# Mutating a nanobody against a Bacillota beta-barrel assembly-enhancing protease

The starting design was a 123-residue nanobody (VHH), modelled against a mostly helical surface of a beta-barrel assembly-enhancing protease from Bacillota.

Target sequence, possibly a single domain: MSFVEALERKLDQLMKEPDHPQTFNHIGVLLYQMKDLQAAAMYFQRAYQLNPLNEDVLYNYASLLYQQGEFQQAIPIYKAYLALNENDIEMIQKLGDCYYHLGEYESAGKMYEALQKYREENL

Starting nanobody: QVQLVESGGGLVQPGGSLRLSCAASGRIPSIDVINWVRQPPGKGLEWVSGILWFDDITVYADSVEGRFTIIRDNDKKMVYLQMTSLKTEDTAVYYCAKDNFFGPPGASGLDSEGQGTQVTVSS

This is the structural model for those sequences.
């Protein structure tokens, strides 16, 4: 099945269920794979607005925002994700890197300390 | 924090069939692609096939088109590579790897936990 055919199926699903957060999320992923990052961000943002506690939406949206260099916007999304997945070392690193890119070094340092503590506890 | 473990390799005759398994030990974000890559003897990594985790969108290398099928089972957190009409040129160590796009992963993605599974096609 092509990306276009998959996208058409998801759009048909929205006609039946217009405010389904997972459908917006999956459209975002399809657009991301098709290299339309602006449209992908709009669909991830809508999915986030509809269900701001969906772990998969949080991961996808934060990852795209980070990829686009939108670090200020990414921070609250990473925080929401980490509230659900406290020990996800990849996401702790990404949140710290967001702070670092913004010059917020105290906050970045706190994230990097959390990484170090996790590593020490798992050696 | 997904761990991917390959299995199912073995020795088969030309024209034979084999199914490889990739077991995931964690949540796979829907933005991610699961790829099969292989390393023939004395050669570098060669991308084989990939599948989006949330949908049946599949992509194949020309060299395996029509002979290999990538399959997902999200409930069991499994991805399979069904190989048929095997050739001696298919002899390689096969790896599964998670990435944002179709193709070989970055070095850290390939080296995370899996050692690959050996497929040997020989008379």

Every structure and binding outcome here was computed rather than measured. Numbering runs sequentially along each chain and follows no antibody scheme.

The binder's Ile31 sat among target Val29, Tyr32, Phe44, Tyr59 and Asn60. Nearby, binder Ser30 hydrogen-bonded to target Asp56 and Asn60, and binder Arg27 formed salt bridges with target Glu55 and Asp56. Binder Leu52, Phe54, Ile57 and Phe102 covered a largely nonpolar patch that included target Phe3, Val29 and Leu30, along with Gln33.

## Round 1: P29A

The predicted verdict on P29A was an improved binder. Alanine rested against target Tyr59, as proline had. Elsewhere, binder Leu52 reached target Val29 and binder Asn100 hydrogen-bonded to target Tyr32, while binder Arg27 lost its packing on target Glu55 and its salt bridge to Asp56. Removing proline's ring may have let the loop settle differently. This variant became the parent sequence.

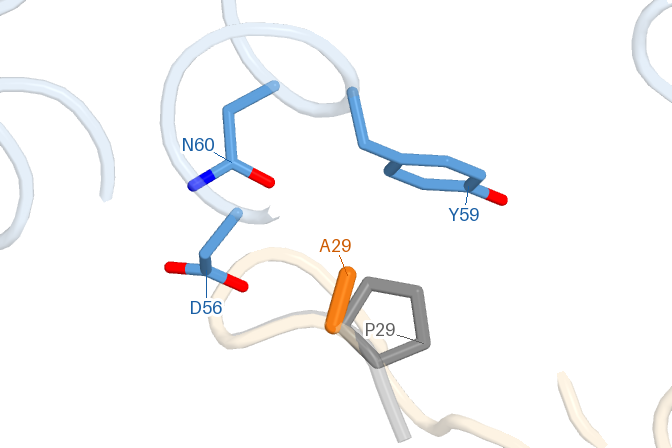
P29A beside target Asp56, Tyr59 and Asn60, with the old side chain gray, the new one orange and target residues blue. Each close-up shows one of several predicted models, with close polar atoms joined by dashes; the text counts only contacts that most of the models share.

## Round 2: S30Y

With S30Y, predicted binding was greatly diminished. Serine had hydrogen-bonded to target Asp56 and Asn60, whereas the tyrosine variant could not be placed reliably. Tyrosine also has a hydroxyl, but carries it beyond a bulky ring, probably too far out to make the same bonds. Ser30 stayed.

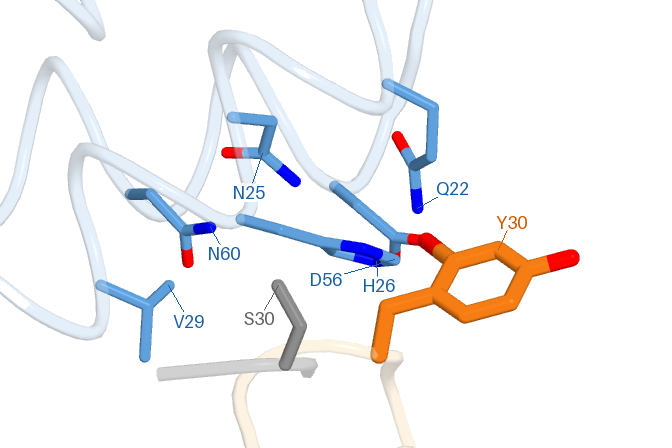
S30Y with target residues including Asn25, Val29, Asp56 and Asn60.

## Round 3: R27H

In the models, R27H appeared to compromise binding. Arginine in the parent sequence only grazed target Glu55 and Tyr81, and histidine merely brushed those two and Tyr59. The mutation probably gave up a positive charge near an acidic patch without gaining firm packing, and it was dropped.

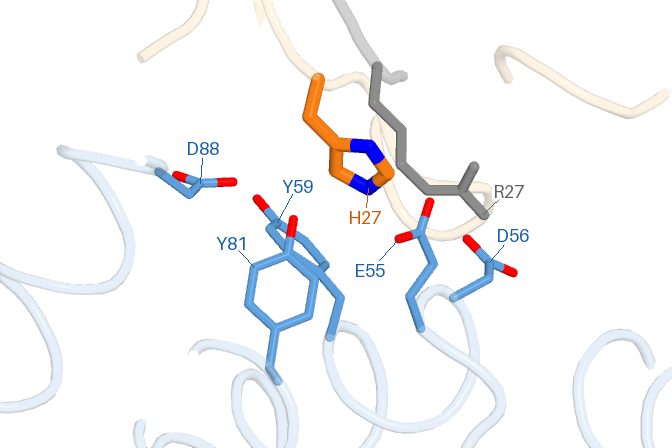
R27H near target Glu55, Asp56, Tyr59 and Tyr81.

## Round 4: D56L

Carrying D56L, the nanobody was expected to bind far less strongly. Neither the binder's own Asp56 nor its replacement made a stable target contact, although binder Gln1 lost its packing against target Ile89. The contacts did not explain so large a drop. The aspartate was kept.

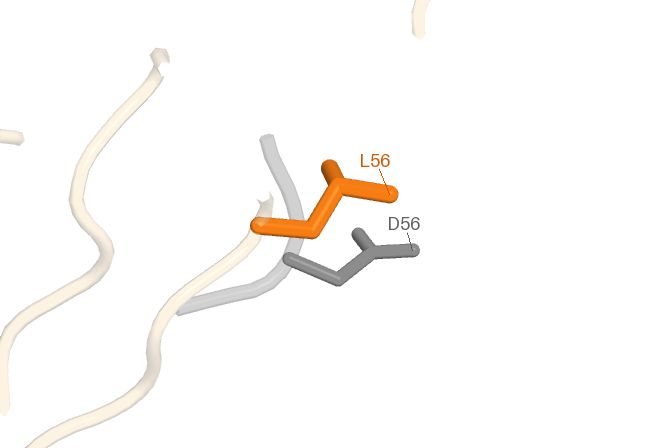
D56L, with the old binder laid onto the new pose and no target residue close enough to draw.

## Round 5: D32K

Introducing D32K sharply lowered predicted affinity. Binder Asp32 had only lightly touched target Tyr59, yet the lysine variant had no dependable pose. Reversing the charge beside binder Ile31 might have disturbed that loop, but the faint original contact offered little explanation. The parent sequence stood.

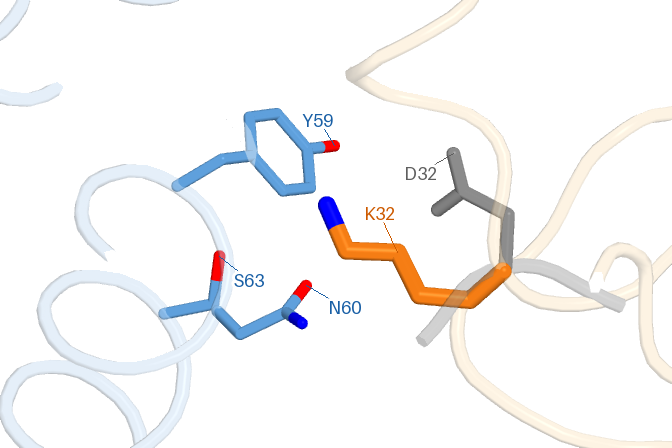
D32K laid onto the earlier design's pose, near target Tyr59, Asn60 and Ser63.

## Round 6: R27K and K98Y

For R27K with K98Y, the computed verdict was a severely impaired binder. Binder Arg27 had skimmed target Glu55 and Tyr81, and binder Lys98 had skimmed target Tyr59 and Glu90. The variant's placement was too uncertain to read. Lysine preserved the charge at 27, whereas tyrosine removed one near target Glu90, but neither mutation could be blamed separately. Both were discarded.

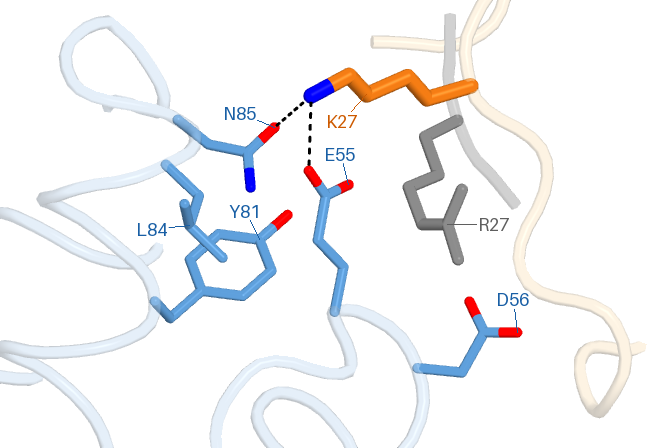
R27K with target residues including Glu55, Asp56 and Tyr81.

## Round 7: I31N and L110F

Modelled binding was much diminished by I31N together with L110F, and no credible pose emerged. Binder Ile31 had nestled among target Val29, Tyr32, Phe44 and Tyr59, while binder Leu110 had no lasting contact. Burying a polar amide in that hydrophobic pocket was a plausible cause, though the pair did not isolate it. Neither mutation was kept.

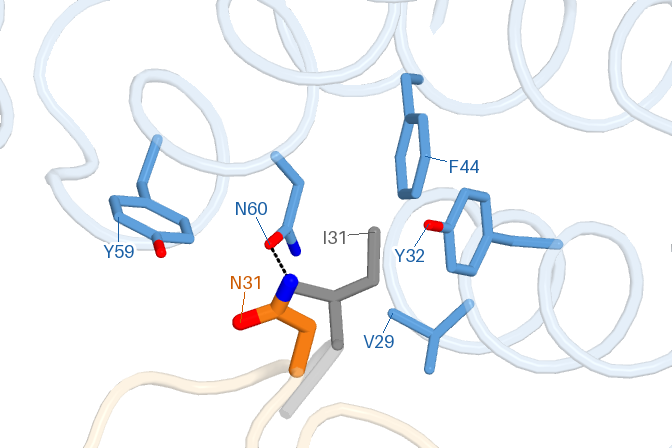
I31N among target Val29, Tyr32, Phe44, Tyr59 and Asn60.

## Round 8: I57D

I57D appeared to compromise predicted binding badly. Isoleucine had leaned on target Phe3, whereas aspartate met target Met1 and formed a salt bridge with Arg9. The pose shifted, bringing binder Trp47 onto target Phe3, but binder Ala29 left target Tyr59 and binder Ser30 lost its backbone bond to target Asp56. The new contacts apparently could not repay the loss of the old arrangement, so Ile57 remained.

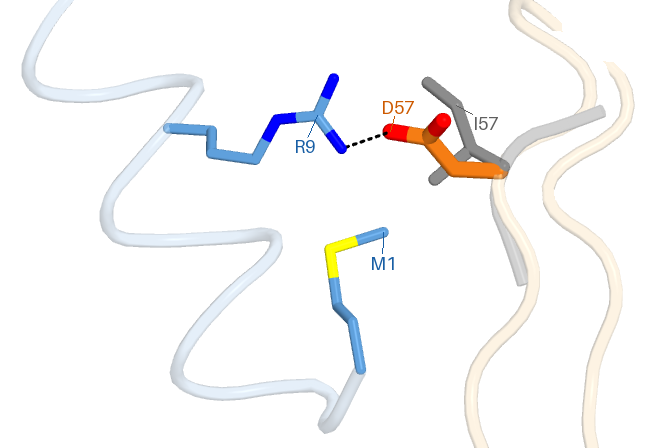
I57D near target Met1 and Arg9, with the old binder laid onto the new pose.

## Round 9: R27F and F101N

With R27F and F101N, the nanobody was predicted to bind more strongly. Where arginine had made glancing contacts, binder Phe27 lay against target Glu55, Asp56, Tyr59 and Tyr81. Binder Phe101 had hardly reached target Gln33, while its replacement packed against target Tyr32 and hydrogen-bonded to it and Lys35. Binder Lys98 also gained a salt bridge to target Glu90, although binder Asn100 lost its hydrogen bond to target Tyr32.

A ring beside tyrosines and an amide beside polar partners both made chemical sense, so the credit could not be divided. Both entered the parent sequence.

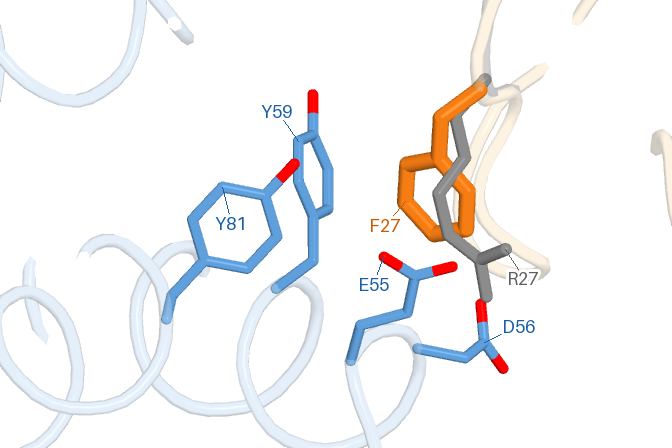
R27F beside target Glu55, Asp56, Tyr59 and Tyr81.

## Round 10: D55E

D55E came out of the predictions as an improved binder. Aspartate had scarcely reached target Met1 and Ala6. Glutamate, one methylene longer, packed against Met1, and neighbouring binder Asp56 gained a backbone-to-backbone hydrogen bond with that same target residue. With charge unchanged, extra reach was the likely benefit. The mutation was carried forward.

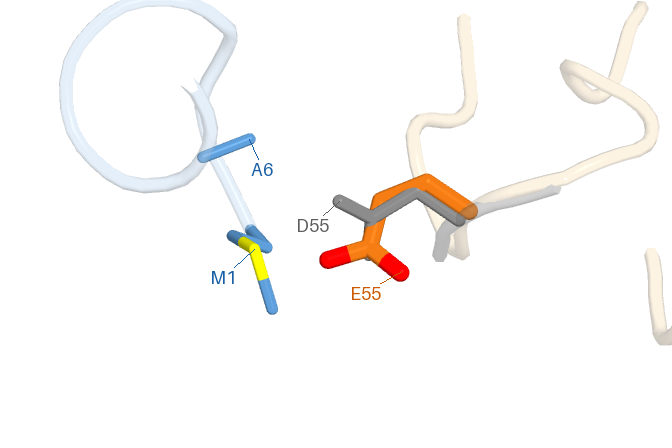
D55E near target Met1 and Ala6.

## Round 11: I57F

Computed binding was diminished by I57F. Isoleucine had contacted target Phe3, and phenylalanine spread across target Met1, Ser2, Phe3, Ala6 and Leu30. However, binder Glu55 and Asp56 both lost their hold on target Met1. The larger ring seemed to gain contacts at its neighbours' expense, and it was not retained.

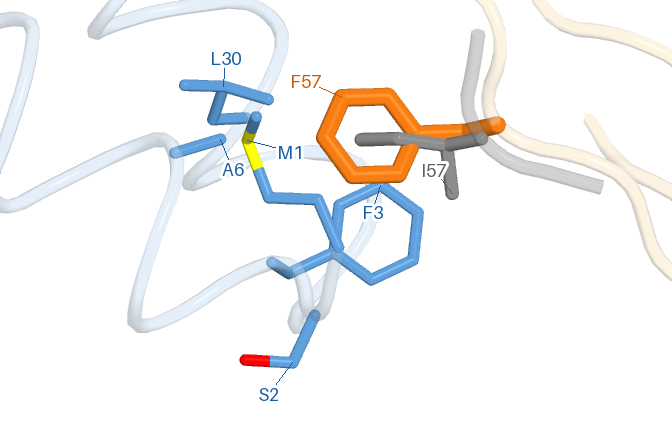
I57F among target Met1, Ser2, Phe3, Ala6 and Leu30.

## Round 12: V33D

According to the models, V33D weakened binding severely. Valine had brushed target Gln33, and aspartate found no steady partner. Despite some gains elsewhere, binder Ile31 lost target Phe44, binder Leu52 traded target Val29 for Phe3, and the backbone bond to target Met1 disappeared. An unpaired charge may have unsettled the surrounding hydrophobic packing. Val33 stayed.

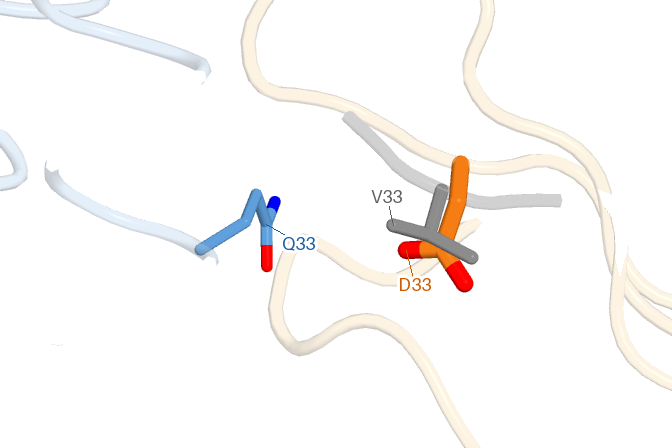
V33D beside target Gln33.

## Round 13: S108G

Introducing S108G left predicted affinity about the same. Neither serine nor glycine engaged the target consistently, which suggested that the hydroxyl contributed little to the interface. The parent sequence kept its serine.

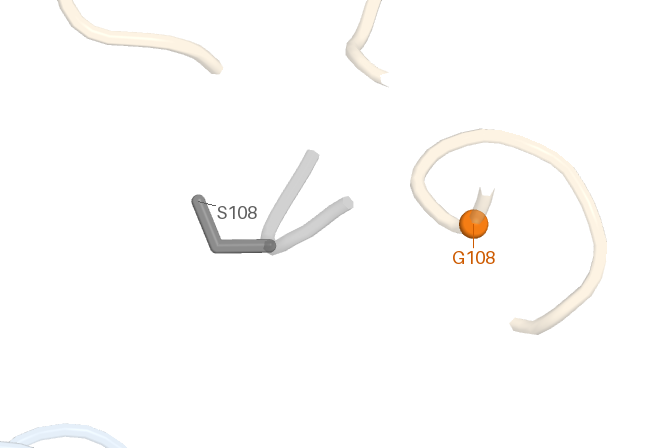
S108G, with the old binder laid onto the new pose and no target residue near enough to show.

## Round 14: F27H and K98S

The modelled verdict on F27H with K98S was an impaired binder. Histidine touched and hydrogen-bonded to target Glu55, but lacked phenylalanine's packing against target Asp56, Tyr59 and Tyr81. The short serine lost lysine's hydrogen bond to target Tyr59 and its salt bridge to Glu90. Either loss could have mattered, and both mutations were dropped.

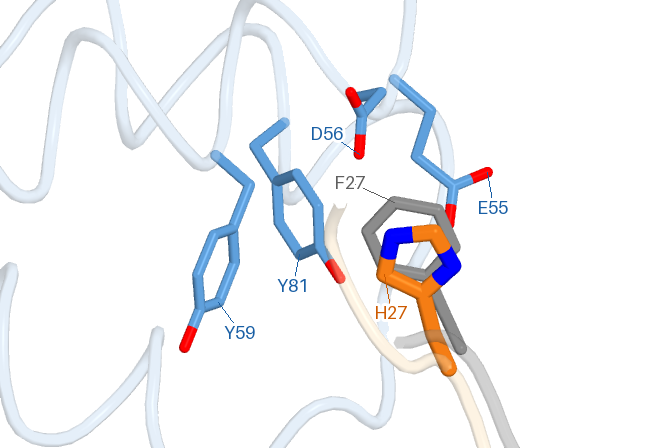
F27H near target Glu55, Asp56, Tyr59 and Tyr81.

## Round 15: L52W

With L52W, the nanobody was expected to bind much less strongly. Tryptophan kept leucine's contact with target Gln33 but exchanged Val29 for Phe3. Binder Ile31 lost target Phe44 and its backbone bond to Asn60, and binder Lys98 lost its bond to target Tyr59. The bulky indole probably nudged the central contacts apart, so Leu52 remained.

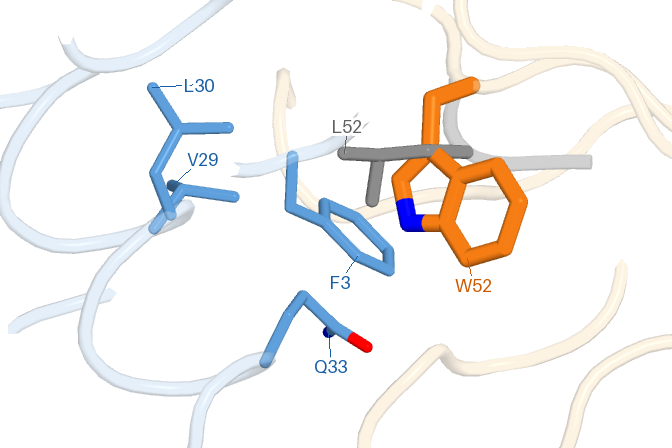
L52W among target Phe3, Val29, Leu30 and Gln33.

## The design with R27F, P29A, D55E and F101N

The best design was the parent sequence established in round 10. It was predicted to bind far better than the start, with a confidently modelled interface.

Final nanobody: QVQLVESGGGLVQPGGSLRLSCAASGFIASIDVINWVRQPPGKGLEWVSGILWFEDITVYADSVEGRFTIIRDNDKKMVYLQMTSLKTEDTAVYYCAKDNNFGPPGASGLDSEGQGTQVTVSS

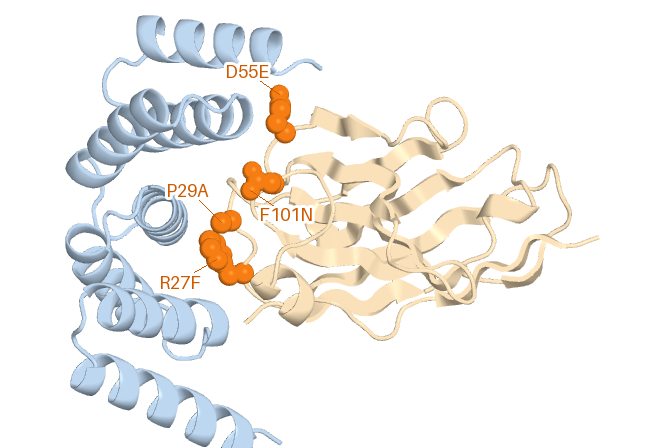
The whole final complex, with the target pale blue, the binder pale orange and side chains that differ from the start as orange spheres.

## What this target wanted from a binder

The predictions favored a hydrophobic Ile31 in the pocket lined by target Val29, Tyr32, Phe44 and Tyr59, next to a small Ser30 bonding to target Asp56 and Asn60. On that binder loop, alanine was preferred to proline at 29. Medium-sized aliphatic residues suited binder positions 52 and 57, alongside Phe54 and Phe102, which were never varied.

Around this core, the favored design placed Phe27 against target Tyr59 and Tyr81 and Asn101 against target Tyr32 and Lys35, a benefit seen only as a pair. Binder Glu55 reached target Met1, and binder Lys98 paired with target Glu90.

The predictions argued against larger rings at binder positions 30, 52 and 57, aspartate at 33 or 57, histidine at 27 and, less certainly, a polar residue at 31. They also favored keeping binder Asp32 and Asp56, whose replacements were costly even when those residues had little or no contact with the target.